Scientist: What surface does this binder cover?

Colleague: A long helical stretch of the periplasmic chaperone Skp from Robiginitalea, where hydrophobic patches lie among glutamines and charged side chains. The structures and binding effects we discuss are all computed, not measured.

Scientist: Here is the target, possibly one domain of the protein: MKRVFFVALVALTMGCQETKIAYVNYPELLEGYQRKIDVETKYQLEAETFARRRDSISQAFQLLAQDIQTKSRSMSQQKAQEEMNALQQRANLVGQQLQQEEAAMQRKGQVKVDSIRIVVEAEVAEYAKSKGYTYILASGEGSSVIYGAEAQNVTEEVLKVLNDSYKNN

And here is the starting minibinder: DVEERLRLQALQIKVFFAQMAVNSAIYFLERFADDSGDDRVRRALRRLERAKRFLSRTKQNLERALA

Here is the predicted structure of the unmutated complex.
Amino acid sequence: MKRVFFVALVALTMGCQETKIAYVNYPELLEGYQRKIDVETKYQLEAETFARRRDSISQAFQLLAQDIQTKSRSMSQQKAQEEMNALQQRANLVGQQLQQEEAAMQRKGQVKVDSIRIVVEAEVAEYAKSKGYTYILASGEGSSVIYGAEAQNVTEEVLKVLNDSYKNN
Amino acid sequence: DVEERLRLQALQIKVFFAQMAVNSAIYFLERFADDSGDDRVRRALRRLERAKRFLSRTKQNLERALA
Repeated sequence: MKRVFFVALVALTMGCQETKIAYVNYPELLEGYQRKIDVETKYQLEAETFARRRDSISQAFQLLAQDIQTKSRSMSQQKAQEEMNALQQRANLVGQQLQQEEAAMQRKGQVKVDSIRIVVEAEVAEYAKSKGYTYILASGEGSSVIYGAEAQNVTEEVLKVLNDSYKNN
Repeated sequence: DVEERLRLQALQIKVFFAQMAVNSAIYFLERFADDSGDDRVRRALRRLERAKRFLSRTKQNLERALA
């Protein structure tokens, strides 16, 4: 009687493991993640530098075209046309090279941004395992998380872990 | 006649680079549209509007030169 009751009581307590659930506000997490901020800041700087160079090159071609138009009254019509044709061919070649350079810069920037999601997901999973969470849900626009109690909101703690890991590497 | 051809080619070069500026400004705006940094978005929008006006005017001049 007493031994059967004790075994039943222990079995009841052993079967009462709780699912441990938390959530992160994913837009807030990414907004505060220093790695993402640094990647985007560097891309902005590169994009601004490229735009200034392209605009300077464009201005140079406009001045050269203007020079040919001005001088056209003091040179043969055939020679003026040949110089403008050569300038246009050069502008097309340089412009195509600029387009290729910009596309490569954009692709490289996008690859770095995409890799941030992989890093964040791996770090959140590691945090979850270390704290004994069975699930960490992503909240934010378009998510299935309509409500989360503040006690289960781990956004600030996870963000600190992400930024400490990034800063120390 | 030659003078008009030279003007047409100069405008074509200008349009080519103006179109690149517009395409670049569109990509930049789309990439940072969700950024809460108001100054960056505002500057990007002003740059795009300026580039669009320049391109539109230059294309219009080119169309008149072709007519």

What does the binder mutant M20Q/Y27K/R31I do?

Colleague: All are in the binder's first helix. M20 rests on target G95 and Q99, Y27 on Q106, and R31 on Y43. The mutant ranks about level with the start, which stays the lead. Each replacement keeps those partners, and Q20 adds a hydrogen bond to the G95 backbone. Preserving the packing may be why little changes.

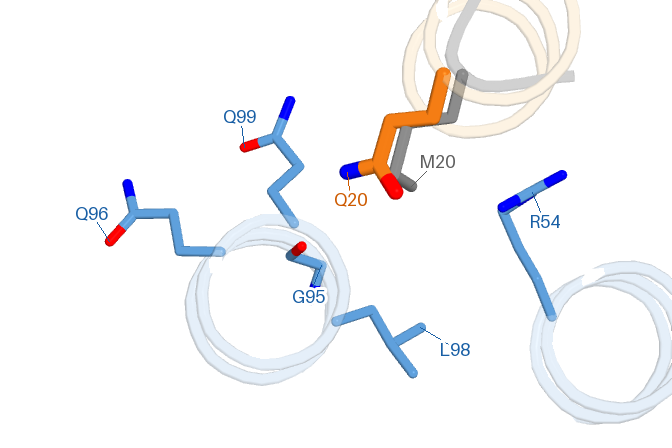
M20Q near target G95 and Q99, with the old side chain gray, the new one orange and target residues blue. Here and below, any dashes link polar atoms that lie close in one sampled model; the discussion ignores those that don't recur across predictions.

Scientist: What about L6M/F16L/F28Y?

Colleague: Along the same helix, L6 lies against target A80, Q81 and M84, F16 against N92 and G95, and F28 against Q44 and A47. Predicted binding is essentially unchanged, so we keep the start. M6 holds the same partners, L16 only grazes the target, and Y28 hydrogen-bonds to Q44. Small gains and losses may cancel.

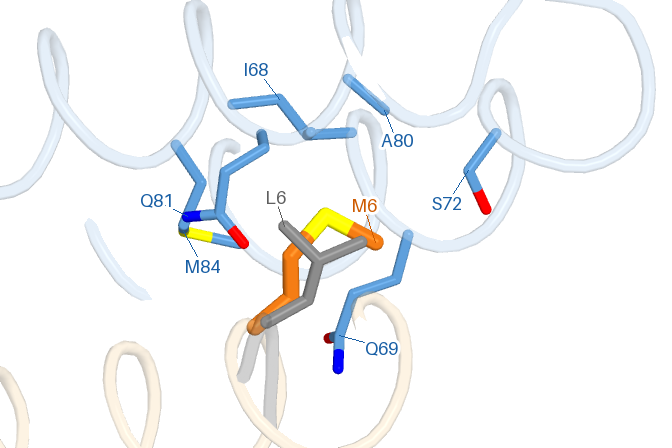
L6M beside target A80, Q81 and M84.

Scientist: And R7S/F16H/Y27M?

Colleague: R7 just brushes target Q69, while F16 covers N92 and G95 and Y27 meets Q106. This ranks neither higher nor lower, and is not kept. S7 remains marginal, H16 makes only light contact, and M27 reaches target E102 as well as Q106. These positions appear to allow some variety.

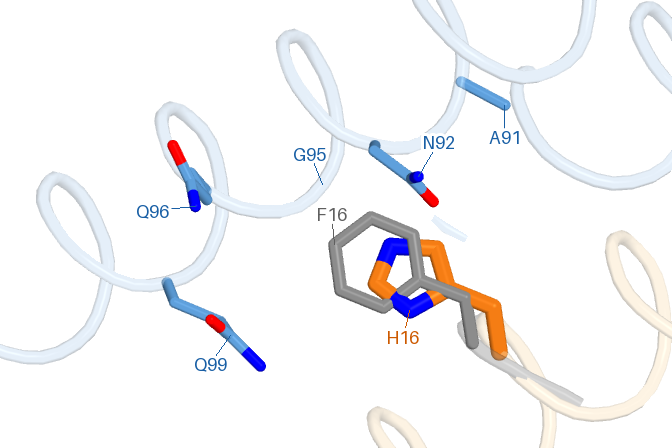
F16H near target A91, N92 and G95.

Scientist: How does R7D/M20Y/S24Y fare?

Colleague: R7 skims target Q69, M20 sits on G95 and Q99, and S24 hydrogen-bonds to R54 and E102. The mutant ranks far worse than the start. Yet D7 bonds to target Q69, Y20 to E102 and the backbone of L98 and Q99, and Y24 to the A47 backbone. Serine's bonds are gone, and the bulky rings may crowd the middle of the interface, but the contacts alone don't explain such a drop.

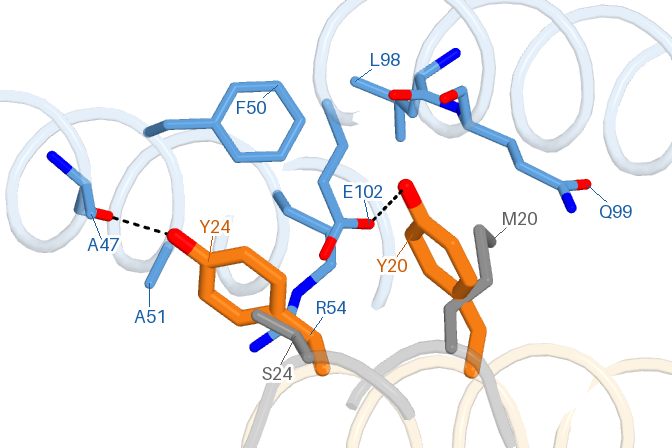
M20Y and S24Y among target A47, F50, R54, L98, Q99 and E102.

Scientist: What happens with V2L/F17E/F32D?

Colleague: V2 touches target Q77. F17 nestles against I57, S58, F61 and G95, and F32 against E40, Y43 and Q44. These mutations are predicted to weaken binding greatly, and are dropped. The binder has no reliable placement, so new contacts can't be read. Plausibly, E17 puts a charge against a hydrophobic patch, while D32 brings one near the like-charged target E40.

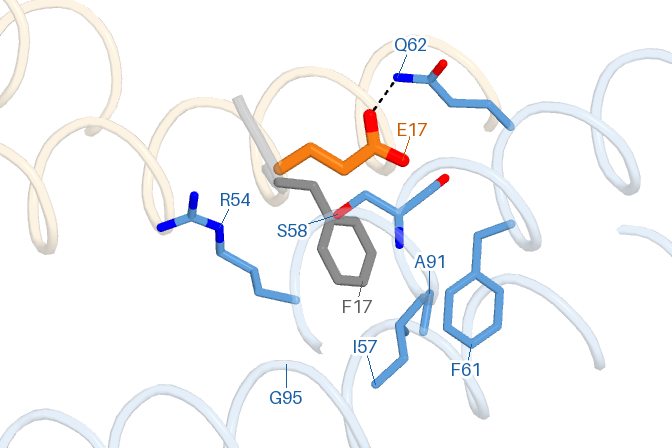
F17E with target I57, S58, F61 and G95.

Scientist: And V2L/Y27K/R42K?

Colleague: V2 rests on target Q77 and Y27 on Q106, while R42, in the binder's second helix, has no lasting contact. This mutant outperforms the start in silico and becomes the current lead. L2 still meets Q77, K27 only skims Q106, and K42 has no steady partner. The contacts don't account for the gain, though it suggests V2L is not what sinks the previous mutant.

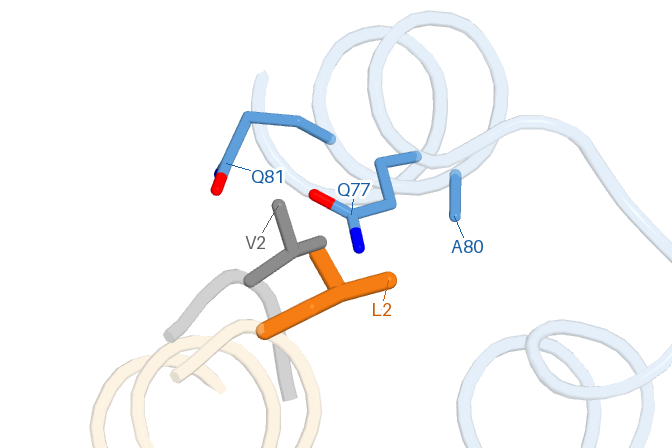
V2L near target Q77, A80 and Q81.

Scientist: Building on that, what does E3Y/F16Y/F17M do?

Colleague: E3 forms a salt bridge with target R73. F16 lies on N92 and G95, and F17 on I57, S58, F61 and A91. The mutant ranks lower than the current lead. Y3 gives up the bridge and M17 loses I57, although Y16 bonds to the N92 backbone. The lost charge pair and the less complete packing could both matter.

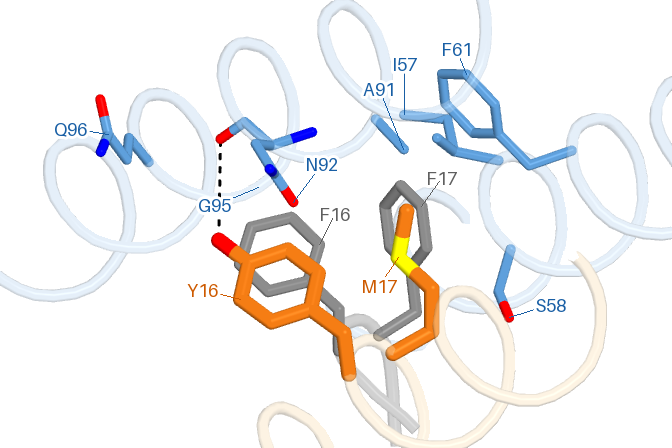
F17M and F16Y near target I57, F61, A91, N92 and G95.

Scientist: What if it's E3W/F16Y/F32D?

Colleague: E3 pairs with target R73, F16 covers N92 and G95, and F32 only brushes E40 in this lead. We expect a weaker binder, so the lead stands. W3 barely reaches the target, D32 has no steady partner, and Y16 bonds to the backbone of N92 and Q96. Losing the salt bridge is again a suspect, but both mutants also share F16Y.

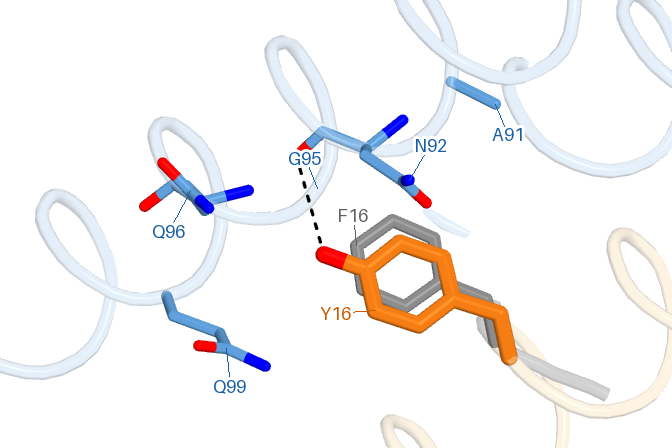
F16Y beside target N92, G95 and Q96.

Scientist: How about A10M/M20I/A21E?

Colleague: A10 lightly touches target A65, Q69 and M84, M20 lies on G95 and Q99, and A21 grazes R54. The combination underperforms the current lead in silico. M10 settles against target A65, Q66 and Q69, and I20 keeps the methionine's partners. E21 forms a salt bridge with R54 but also approaches the negative D55, and binder F17 loses I57. Repulsion or crowding may outweigh the additions.

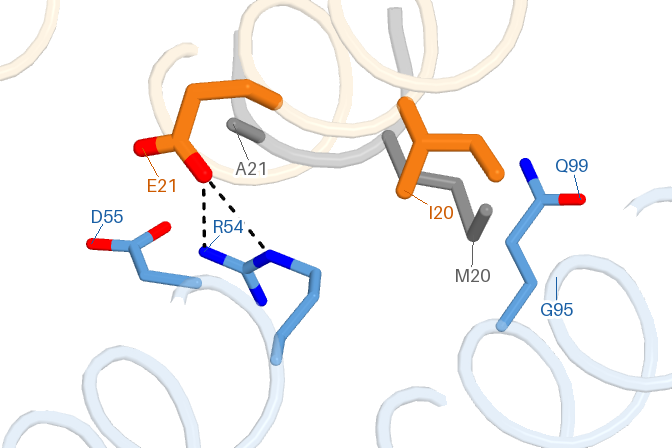
M20I and A21E near target R54, D55, G95 and Q99.

Scientist: What comes of F28Y/R31I/G37P?

Colleague: F28 lies against target Y43, Q44 and A47, and R31 against Y43. G37, in the loop after the first helix, has no steady contact. This mutant ranks higher and takes over as the current lead. Y28 keeps its packing and adds a hydrogen bond to target E48, I31 stays on Y43, and P37 grazes E40. Binder D35 and S36 gain hydrogen bonds to target K36 and E40, respectively. Proline may stiffen the loop helpfully, especially since F28Y and R31I each appear in an earlier neutral mutant, but no mutation is isolated.

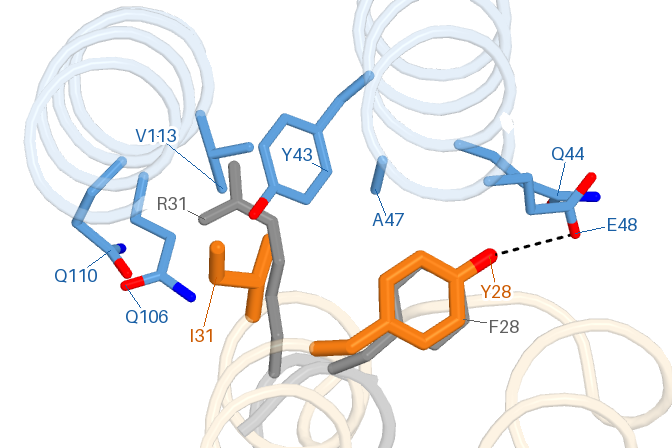
F28Y and R31I near target Y43, Q44, A47 and E48.

Scientist: From there, what about R7Q/D35T/S36K?

Colleague: R7 grazes target Q69. In the loop, D35 touches target L30, bonds to K36 through the backbone and forms a salt bridge with R117, despite lying near E40. S36 hydrogen-bonds to that E40. Predicted binding weakens, and the lead stays. Q7 bonds to target Q69 and T35 to E40, but the new lysine only brushes target E31. Losing the loop's ties to target K36 and R117 probably costs more than these contacts return.

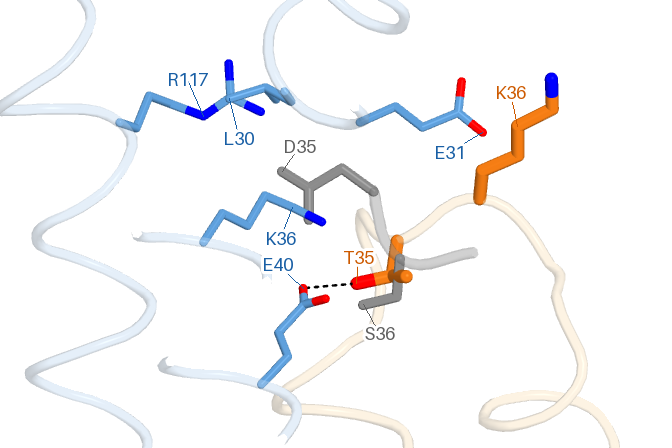
D35T and S36K among target L30, E31, K36, E40 and R117.

Scientist: And L6I/K27P/I31H?

Colleague: L6 rests on target Q69, A80 and M84, K27 on Q106, and I31 on Y43. The mutant ranks far below the current lead. I6 trades A80 for Q81, while P27 and H31 keep their partners. With so little change there, the likeliest cause is proline, which interrupts a helix's backbone hydrogen bonds.

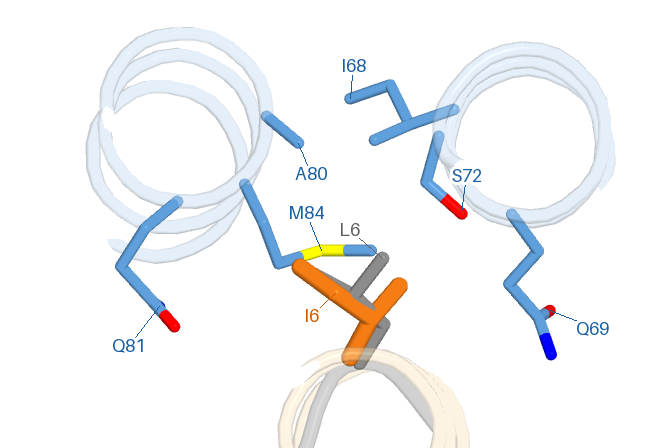
L6I near target Q69, A80, Q81 and M84.

Scientist: What does I13A/I31P/F32Y give?

Colleague: I13 fits against target L87, Q88 and A91, I31 against Y43, and F32 against E40, Y43 and Q44. A much weaker binder is expected, so it is discarded. None of the replacements holds a steady contact. Alanine is probably too short to reach the patch, and proline may distort the helix and displace Y32.

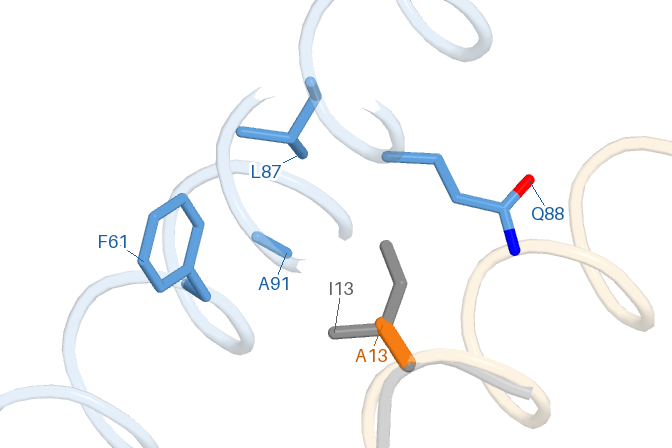
I13A facing target L87, Q88 and A91.

Scientist: How does F16N/R40S/R43Q compare?

Colleague: F16 covers target N92 and G95. From the second helix, R40 forms a salt bridge with target E40 and hydrogen-bonds to T41 and Q44, while R43 pairs with E48. This ranks worse than the current lead. N16 and S40 hardly reach the target, and Q43 bonds to Q44 instead. Both salt bridges vanish, suggesting that this acidic stretch favors long, positive side chains.

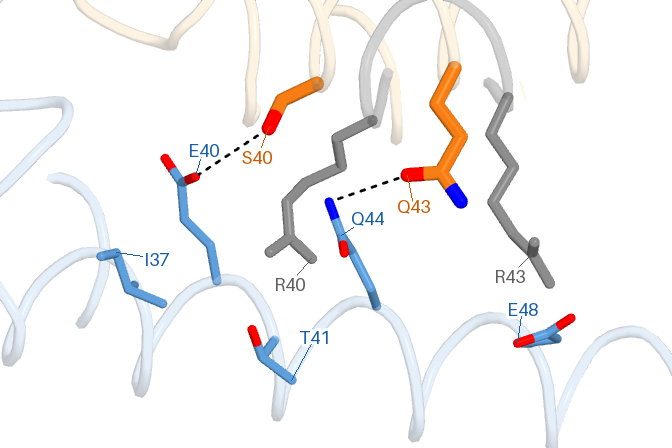
R40S and R43Q near target E40, T41, Q44 and E48.

Scientist: And L2R/R7N/Q9I?

Colleague: L2 lies on target Q77 and A80, and R7 skims Q69. Q9 touches M84 and hydrogen-bonds to Q81, N85 and Q88. The ranking hardly moves, so the lead is retained. R2 bonds to the backbone of target S72 and M75, N7 stays marginal, and I9 lies against M84 and Q88. Those contacts may compensate for the glutamine's lost bonds.

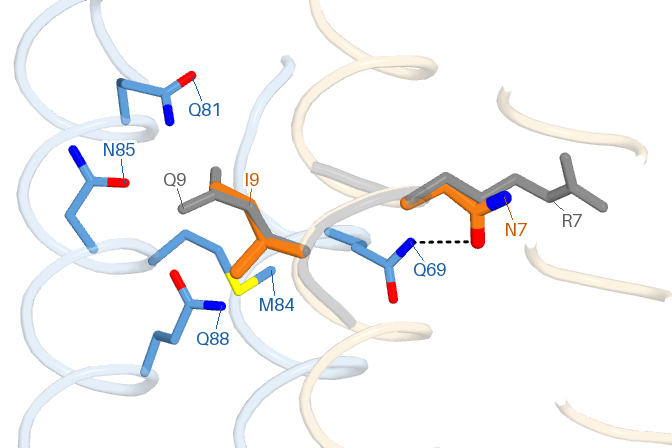
Q9I and R7N near target Q69, M84, N85 and Q88.

Scientist: What about L2Q/F16L/R47D?

Colleague: L2 touches target Q77 and A80, F16 covers N92 and G95, and R47, in the second helix, brushes target A47, E48 and A51. The mutant underperforms in silico. Q2 bonds to the Q77 backbone but loses A80, L16 makes only faint contact, and D47 has no steady partner. Since F16L also occurs in a neutral mutant, reversing the charge near target E48 is a reasonable suspect, though unproven.

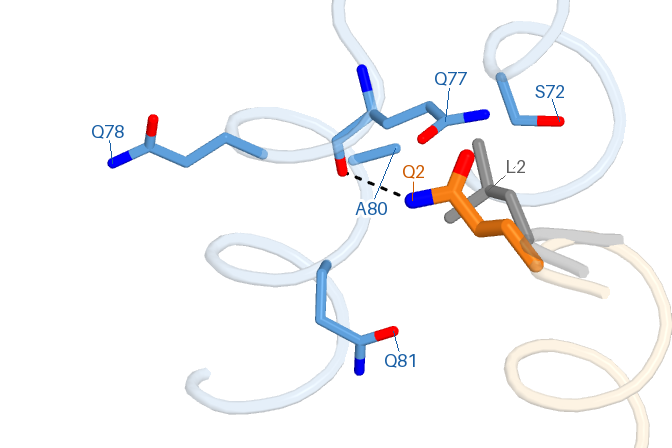
L2Q near target Q77 and A80.

Scientist: Which design is best overall?

Colleague: The current lead, carrying V2L/Y27K/F28Y/R31I/G37P/R42K. It ranks far better than the start, and its predicted interface is confident. Its sequence is: DLEERLRLQALQIKVFFAQMAVNSAIKYLEIFADDSPDDRVKRALRRLERAKRFLSRTKQNLERALA

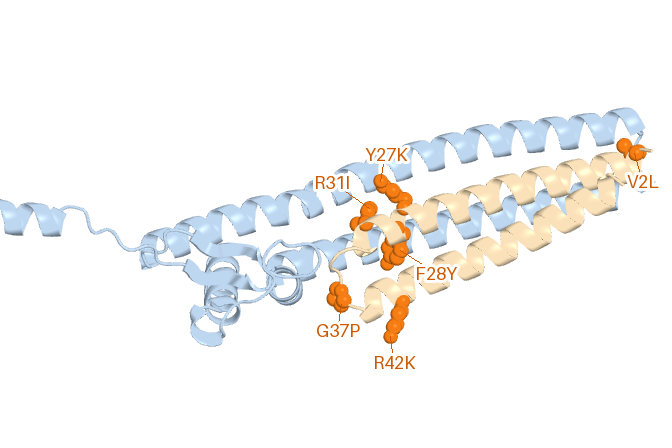
The whole final complex, with the target pale blue, the binder pale orange and side chains that differ from the start as orange spheres.

Scientist: So what does this target want from a binder?

Colleague: With the caveat that the mutations come in groups, the predictions favor an unbroken first helix with a hydrophobic face. That means leucine or similar at position 6 against target M84, isoleucine at 13 against L87 and A91, and phenylalanine at 17 against I57 and F61. Further along, they favor Y28, I31 and F32 around target Y43 and Q44, with a small, polar S24 between target R54 and E102.

They also favor complementary charges at the ends: binder E3 with target R73, D35 with R117, and R40 and R43 with E40 and E48. Binder positions 2, 7, 9, 16 and 27 accept some variety. Proline suits the loop at 37 in the best design, but the predictions argue against it within the first helix, and against acids at 17 or 32, paired bulky rings at 20 and 24, and trading established packing or salt bridges for an extra hydrogen bond.